# Nanobody variants against a BLUF domain-containing protein from Cytophagales

Target, the BLUF domain-containing protein: MESCIVYFSRAIEPFEIGPLLAQSQRNNTRWGITGVTLYVRGSVVQVLEGEDQVLRALYQRIEADPRHHQVEHILTRPITQRLFSTWSMGYETISDSQLEEIHTAGALSEDESTFGEEPLVLRIIRTFYEANRHNQMPSLSY

Starting nanobody (numbered sequentially, like the target): QVQLVETGGGLVQPGGSLRLSCTASGFIDDDDMLTWYRQAPGKQRELVAVIFSGDPPDNYTDSVRGRFTISRDNTKNMVYLQMNSLKPEDTAVYYCNVLGSESWGQGTQVTVSS

Predicted structure:
Amino acid sequence: MESCIVYFSRAIEPFEIGPLLAQSQRNNTRWGITGVTLYVRGSVVQVLEGEDQVLRALYQRIEADPRHHQVEHILTRPITQRLFSTWSMGYETISDSQLEEIHTAGALSEDESTFGEEPLVLRIIRTFYEANRHNQMPSLSY
Amino acid sequence: QVQLVETGGGLVQPGGSLRLSCTASGFIDDDDMLTWYRQAPGKQRELVAVIFSGDPPDNYTDSVRGRFTISRDNTKNMVYLQMNSLKPEDTAVYYCNVLGSESWGQGTQVTVSS
Repeated sequence: MESCIVYFSRAIEPFEIGPLLAQSQRNNTRWGITGVTLYVRGSVVQVLEGEDQVLRALYQRIEADPRHHQVEHILTRPITQRLFSTWSMGYETISDSQLEEIHTAGALSEDESTFGEEPLVLRIIRTFYEANRHNQMPSLSY
Repeated sequence: QVQLVETGGGLVQPGGSLRLSCTASGFIDDDDMLTWYRQAPGKQRELVAVIFSGDPPDNYTDSVRGRFTISRDNTKNMVYLQMNSLKPEDTAVYYCNVLGSESWGQGTQVTVSS
């Protein structure tokens, strides 16, 4: 059974996103995990998708890791389709106002065990990821 | 490169217990996830339990939750699966592996039968 976990955290001390992202991309590939990271000024919002037991093991490691501070669970739900299936770990920066919108939507969210519409917080995260990804246009000019 | 060898399978009555062992030859990274899978005849291999470097409580498939316990002994380079309250549907060949590895051992047969 596959699941999705959304969580918020703050980086401790000087935080280099590049090495962390590269490590996450390598590990996620071998663990069958996909997802995205949204980042602004030391704050991280992360979405992970994968096999439920694997995600739970990883999340427990993240909570115990001294490099992650103030880890806040936002959402866990079963999934039948992945939202970010093409990314071992997508990465985009967001604005302070976008982070506030995610945080507000997350505070209104509950873990959902039933089928239904995509939770608002996930819809907002996917919307912000895709919008900011288009602004970078990785195939432009080449 | 790690080779893993499974032992401890056997024939047991319903409600009985077994402890499976997995002996590793070589280095296991602290960041490796260690797993137990099982495969019943004519079925696909399924993930049963996962352990990282800690003792997390909810790393099991639903059908074994509360009955099976995965554990790791770093001093002996071993992984275990304690299986309690065994049911006929637990009958399978059990394999341990590092998550993401395509190299599988022989496995160990568990048969739950009256």

No experiment stands behind these structures or binding outcomes; all are predictions.

## CDR2 and the target surface around Ala57

The first variant was V50M/N59G, in the binder's CDR2. Val50 had rested against the target's Gln53 and Ala57, while Asn59 had touched Ala57 and hydrogen-bonded to its backbone and to Gln60. The pair was predicted to be severely damaging, and no reliable complex emerged. Crowding by methionine or glycine's lack of a side chain could have been responsible. The starting design remained the incumbent, the best design so far.

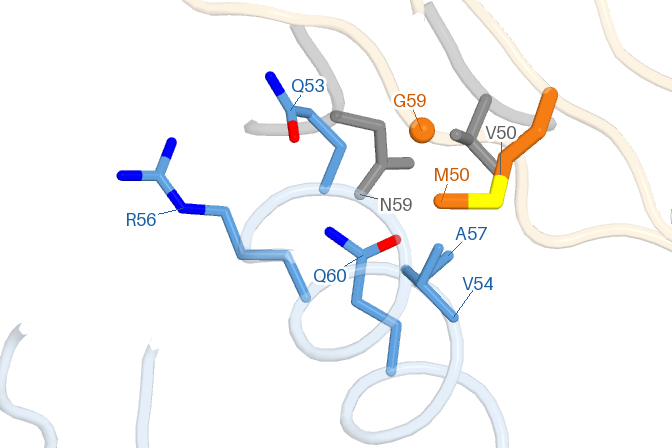
V50M/N59G beside target Gln53, Val54, Arg56, Ala57 and Gln60, with old side chains gray, new ones orange and target residues blue. The close-ups each come from a single predicted structure, whose polar contacts are dashed; a bond that most other predictions lack is treated as absent in the text.

S53D/N59F replaced binder Ser53, which grazed the target's Arg61, along with the hydrogen-bonding Asn59. Predicted binding was about unchanged, so the incumbent stayed. Asp53 found no lasting partner, Phe59 lay against target Arg56, Ala57 and Gln60, and neighboring contacts shifted. New packing may have offset the lost hydrogen bonds.

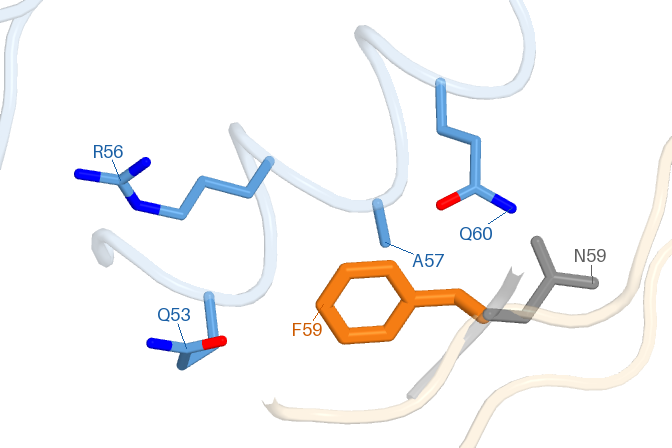
N59F with target Gln53, Arg56, Ala57 and Gln60, the old binder laid onto the new pose.

## The CDR1 aspartates and CDR3

D32Y altered a CDR1 aspartate that formed a salt bridge with the target's Arg30. The variant was predicted to bind far worse and could not be placed with confidence. The likely cost was the negative charge facing the arginine.

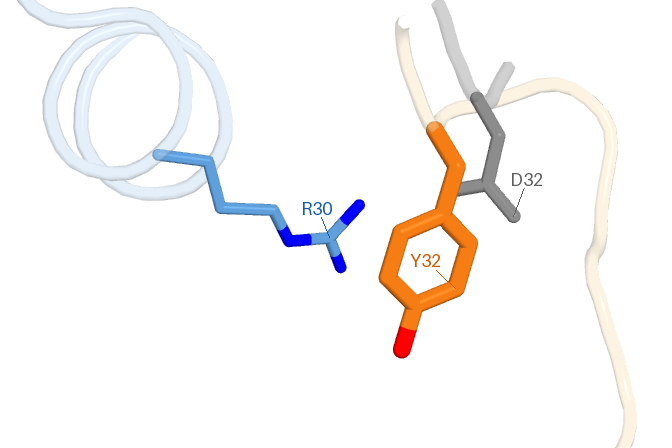
D32Y beside target Arg30.

In CDR3, L99F enlarged a leucine that sat against target Trp31 and Val54. This was computed to be highly unfavorable, leaving no dependable pose. Phenylalanine is also hydrophobic, but its rigid ring may not have fitted the space.

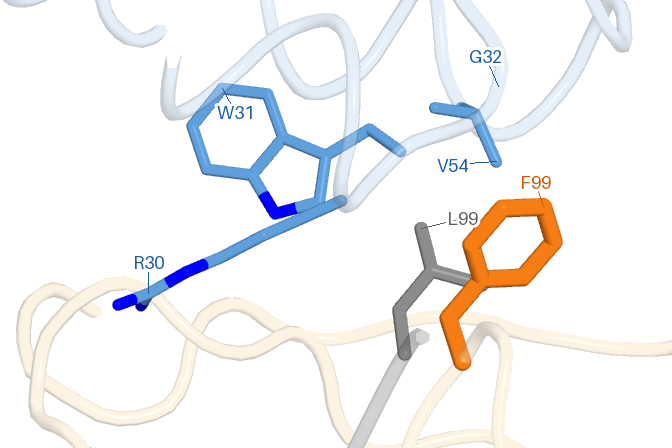
L99F with target Arg30, Trp31, Gly32 and Val54.

D32W put tryptophan in place of the aspartate paired with target Arg30. The result was a much poorer predicted binder, with no convincing complex. Aromatic rings can stack on arginine, but that apparently could not replace the charge pair.

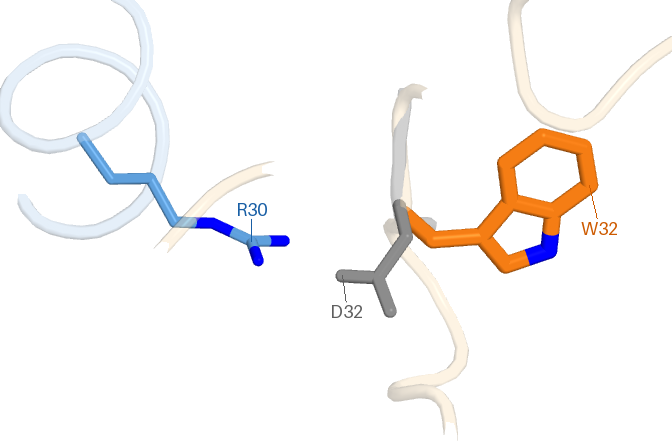
D32W near target Arg30, the variant laid onto the earlier design's pose.

Next came D31R, at the CDR1 aspartate that made a salt bridge with target Arg61. It was predicted to diminish binding sharply, and the pose became uncertain. Reversing the charge probably turned attraction into repulsion near Arg30 and Arg61.

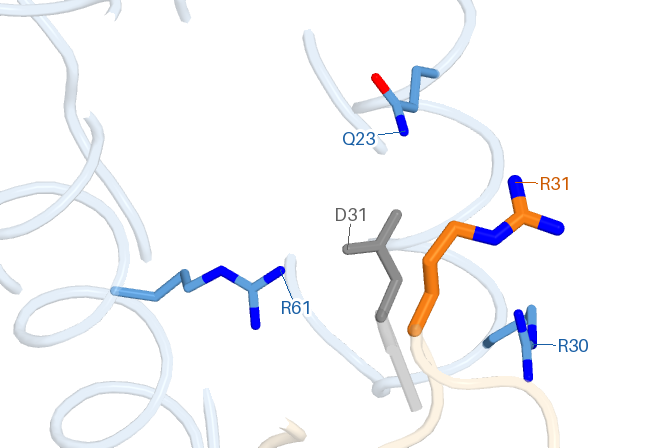
D31R with target Gln23, Arg30 and Arg61.

D32E lengthened the binder's acidic partner for Arg30 by one methylene group. The substitution was predicted to be tolerated, without displacing the incumbent. Glu32 kept the salt bridge, suggesting that charge mattered more here than exact reach.

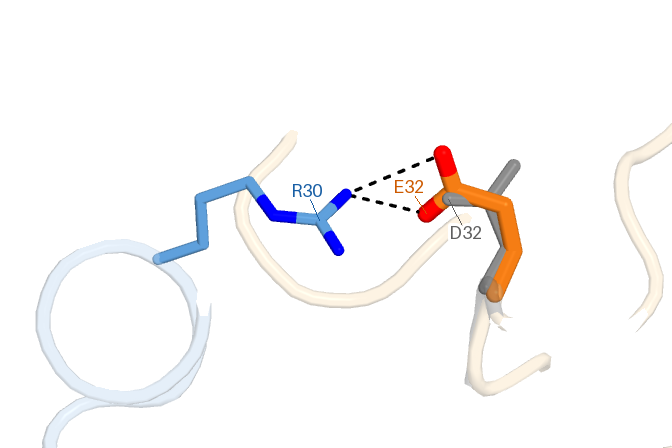
D32E beside target Arg30.

With D31L, the aspartate bridging to target Arg61 became a hydrophobic residue of similar shape. The variant was predicted to bind much worse and had no trustworthy pose. Since a neutral residue fared like a positive one, losing the carboxylate was probably harmful in itself.

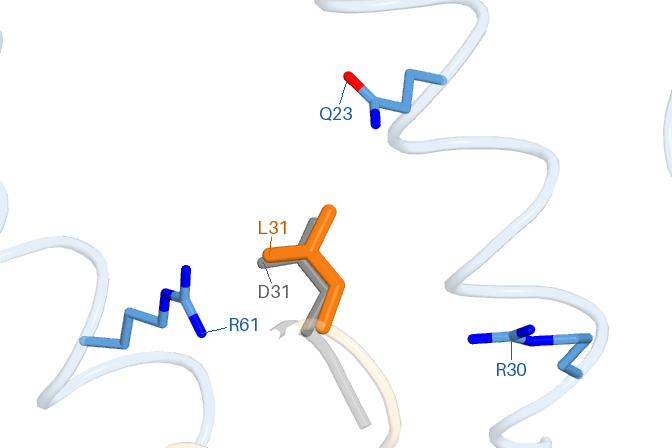
D31L with target Gln23, Arg30 and Arg61.

L99I swapped the CDR3 leucine on target Trp31 and Val54 for its isomer. It was computed to be unfavorable. Ile99 still met Trp31 but no longer Val54, perhaps because it branches closer to the backbone. Together with L99F, this suggested a site sensitive to shape.

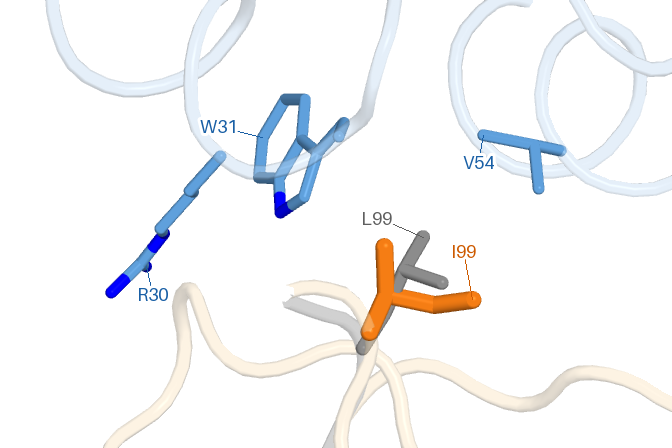
L99I with target Arg30, Trp31 and Val54.

D30N neutralized a CDR1 aspartate that only brushed target Arg61. The change was computed to be roughly neutral, and the starting design remained the incumbent. Asn30 made the same marginal contact. Unlike its neighbors at 31 and 32, this aspartate had no salt bridge to lose.

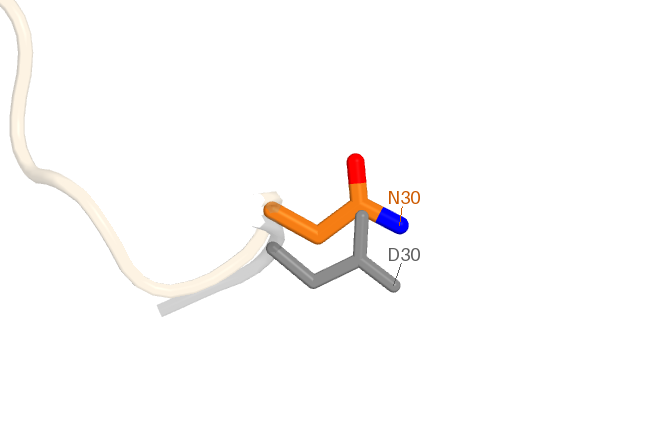
D30N, with no target residue close enough to be drawn.

## CDR2 and its surroundings

F52V/N59T changed two CDR2 residues. Phe52 had nestled among target Trp31, Ala57, Leu58 and Arg61, and Asn59 had hydrogen-bonded to Ala57 and Gln60. The combination was predicted to be very damaging and gave no credible complex. Valine could plausibly fill little of the ring's space, though the threonine may also have contributed.

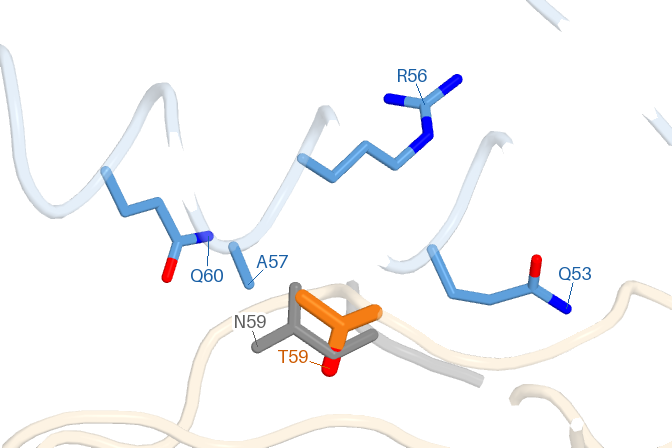
N59T with target Gln53, Arg56, Ala57 and Gln60.

D58L replaced a CDR2 aspartate in glancing contact with target Arg56 and Gln60. The variant was predicted to bind better and became the incumbent. The new leucine only skimmed target Ala57 and Gln60, but the interface shifted around it. Binder Asp29 gained a salt bridge with Arg30, Asp31 a backbone hydrogen bond with Trp31, and Pro57 a contact with Arg61. Meanwhile, binder Met33 left target Leu58, and Asn59 lost its packing on Ala57 and its bond to Gln60. The benefit therefore seemed indirect, perhaps a reseating of the loops.

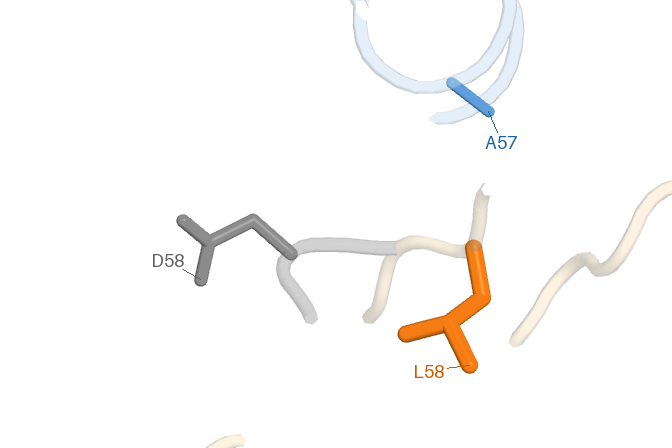
D58L near target Ala57, the old binder laid onto the new pose.

On this background, S53A/S101N altered serines in CDR2 and CDR3, neither in steady contact with the target. The pair was predicted to be advantageous and was carried forward. Neither new residue engaged the target consistently, so the contacts did not explain the gain, and neither substitution could be credited alone.

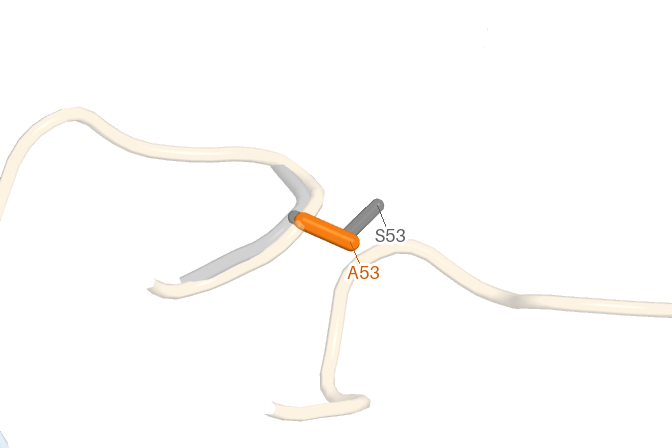
S53A, with no target residue close enough to be drawn.

P57A removed the CDR2 proline that leaned on target Arg61. It was predicted to boost binding, giving a new incumbent. The binder's Ala57 touched both Gln60 and Arg61. In CDR1, Asp30 gained a backbone hydrogen bond with Arg61, and Asp31 now touched and hydrogen-bonded to Asn27, although framework Leu47 lost contact with target Glu51. Releasing proline's backbone constraint may have let the binder settle more closely.

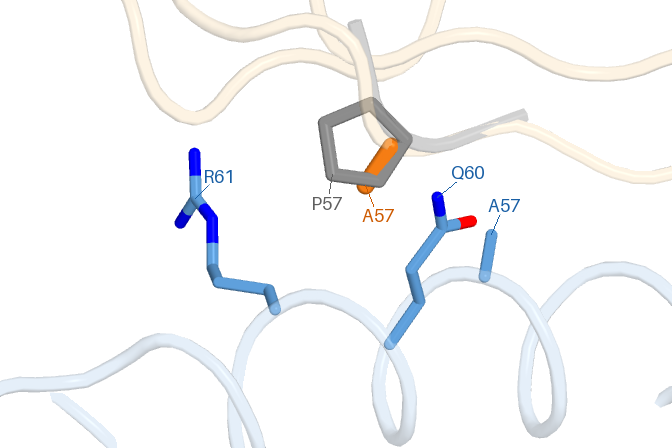
P57A with target Ala57, Gln60 and Arg61.

D55S/A57G trimmed that alanine, which lay on target Gln60 and Arg61, and replaced binder Asp55, which had a salt bridge with Arg61. The variant was predicted to bind about as well, and the incumbent was kept. Ser55 hydrogen-bonded to Arg61, while Gly57 made only faint contact with target Ala57 and Gln60. The hydrogen bond may have been an adequate stand-in for the salt bridge.

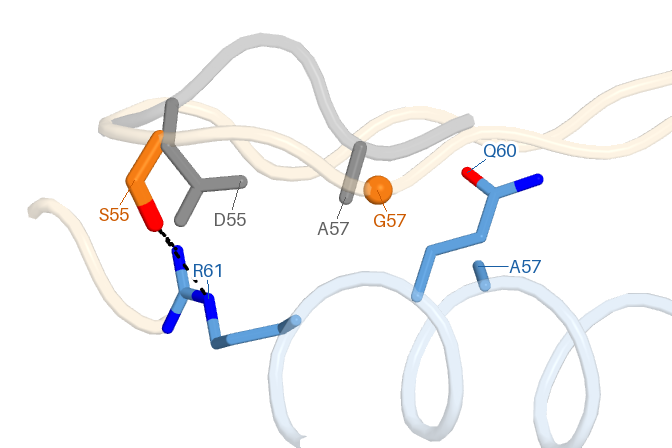
D55S/A57G with target Ala57, Gln60 and Arg61.

F52Y added a hydroxyl to the binder's ring amid target Trp31, Ala57, Leu58 and Arg61. This made a poorer predicted binder. Tyr52 kept the same neighbors, but CDR1 lost the links from Asp29 to Arg30, Asp30 to Arg61 and Asp31 to Asn27. Accommodating the hydroxyl in a largely nonpolar site may have nudged the binder out of position.

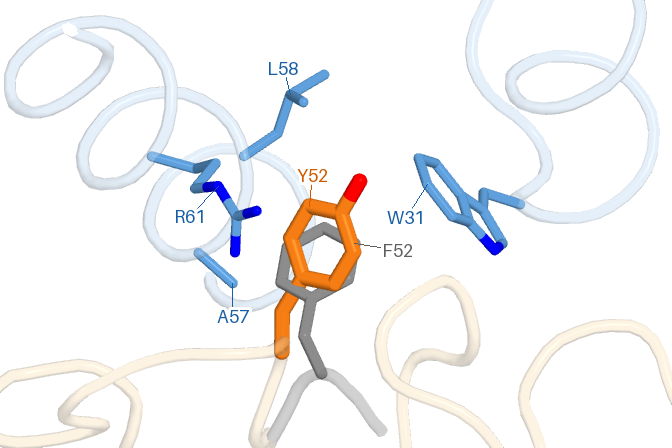
F52Y with target Trp31, Ala57, Leu58 and Arg61.

F52S exchanged the same closely packed ring for a small polar side chain. It was computed to be strongly unfavorable. Ser52 scarcely reached Arg61, and although binder Met33 regained target Leu58, Asp29 and Asp31 lost their salt bridges with Arg30, and Asp30 its backbone bond with Arg61. The ring thus appeared both to fill a hydrophobic site and to help position CDR1.

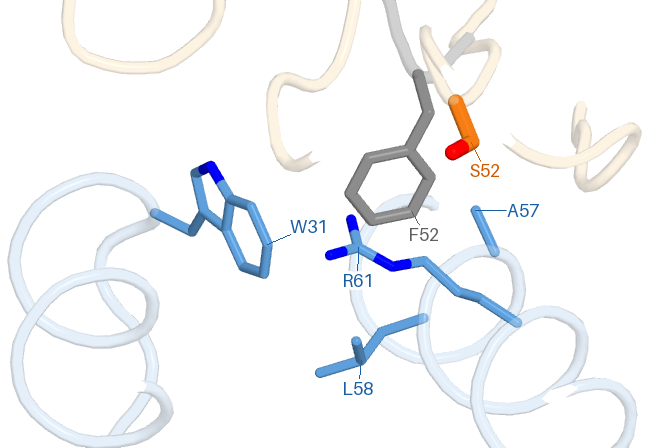
F52S with target Trp31, Ala57, Leu58 and Arg61.

## CDR1 at the target's Arg30

D32Y was tried again on the current incumbent, where Asp32 still formed a salt bridge with Arg30. It was predicted to bind worse, though less drastically than before. This time a pose held, with Tyr32 lying against Arg30 and binder Thr61 hydrogen-bonding to target Gln53, but Asp31 also lost its bridge to Arg30. The contacts gained in the meantime may have cushioned the loss of charge.

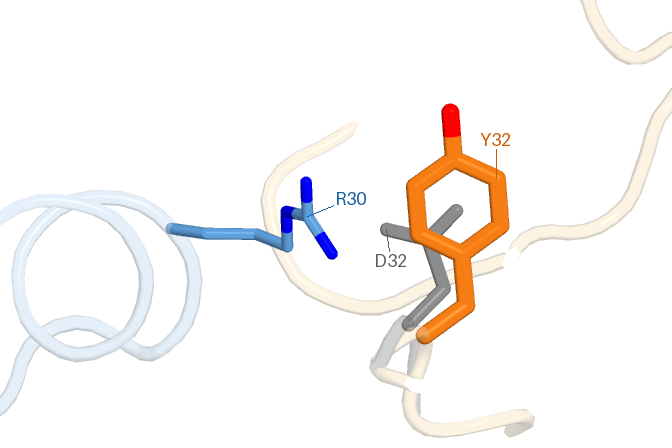
D32Y beside target Arg30.

## The interface as a whole

The best design carried S53A/P57A/D58L/S101N. It was predicted to bind far better than the starting nanobody, with a confidently modelled interface.

Its sequence: QVQLVETGGGLVQPGGSLRLSCTASGFIDDDDMLTWYRQAPGKQRELVAVIFAGDPALNYTDSVRGRFTISRDNTKNMVYLQMNSLKPEDTAVYYCNVLGNESWGQGTQVTVSS

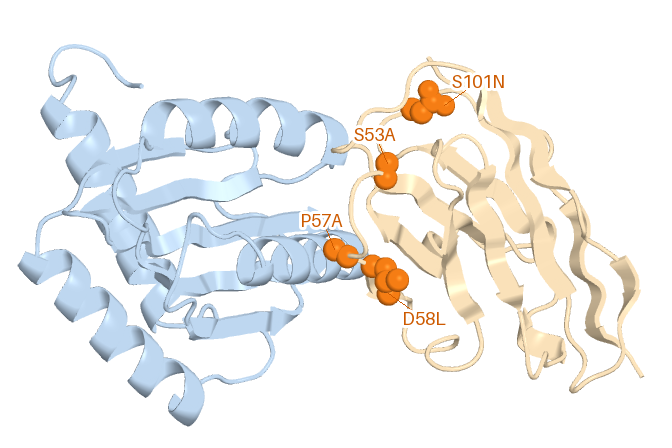
The final complex, target pale blue and binder pale orange, with side chains that differ from the start as orange spheres.

The predictions favored acidic binder residues facing the target's Arg30 and Arg61. Asp31 bridged both arginines in the final model and hydrogen-bonded to Gln23, Asn27 and Trp31. Position 32 needed an acid, either aspartate or glutamate. Asp29 and Asp55 added salt bridges, although serine at 55 was tolerated alongside Gly57, as was asparagine at 30 in the starting design.

On the hydrophobic patch formed by target Trp31, Val54, Ala57 and Leu58, the predictions favored phenylalanine at binder position 52 and leucine at 99, supported by Met33. Binder Leu47, Val50 and Asn59 covered the adjoining surface around Gln53. The computed gains came from the margins: alanine at binder position 57, leucine at 58, and the Ala53/Asn101 pair.

The changes to avoid, by these predictions, were a positive or hydrophobic residue at 31, an aromatic at 32, a smaller or more polar residue at 52, and a bulkier or differently branched one at 99.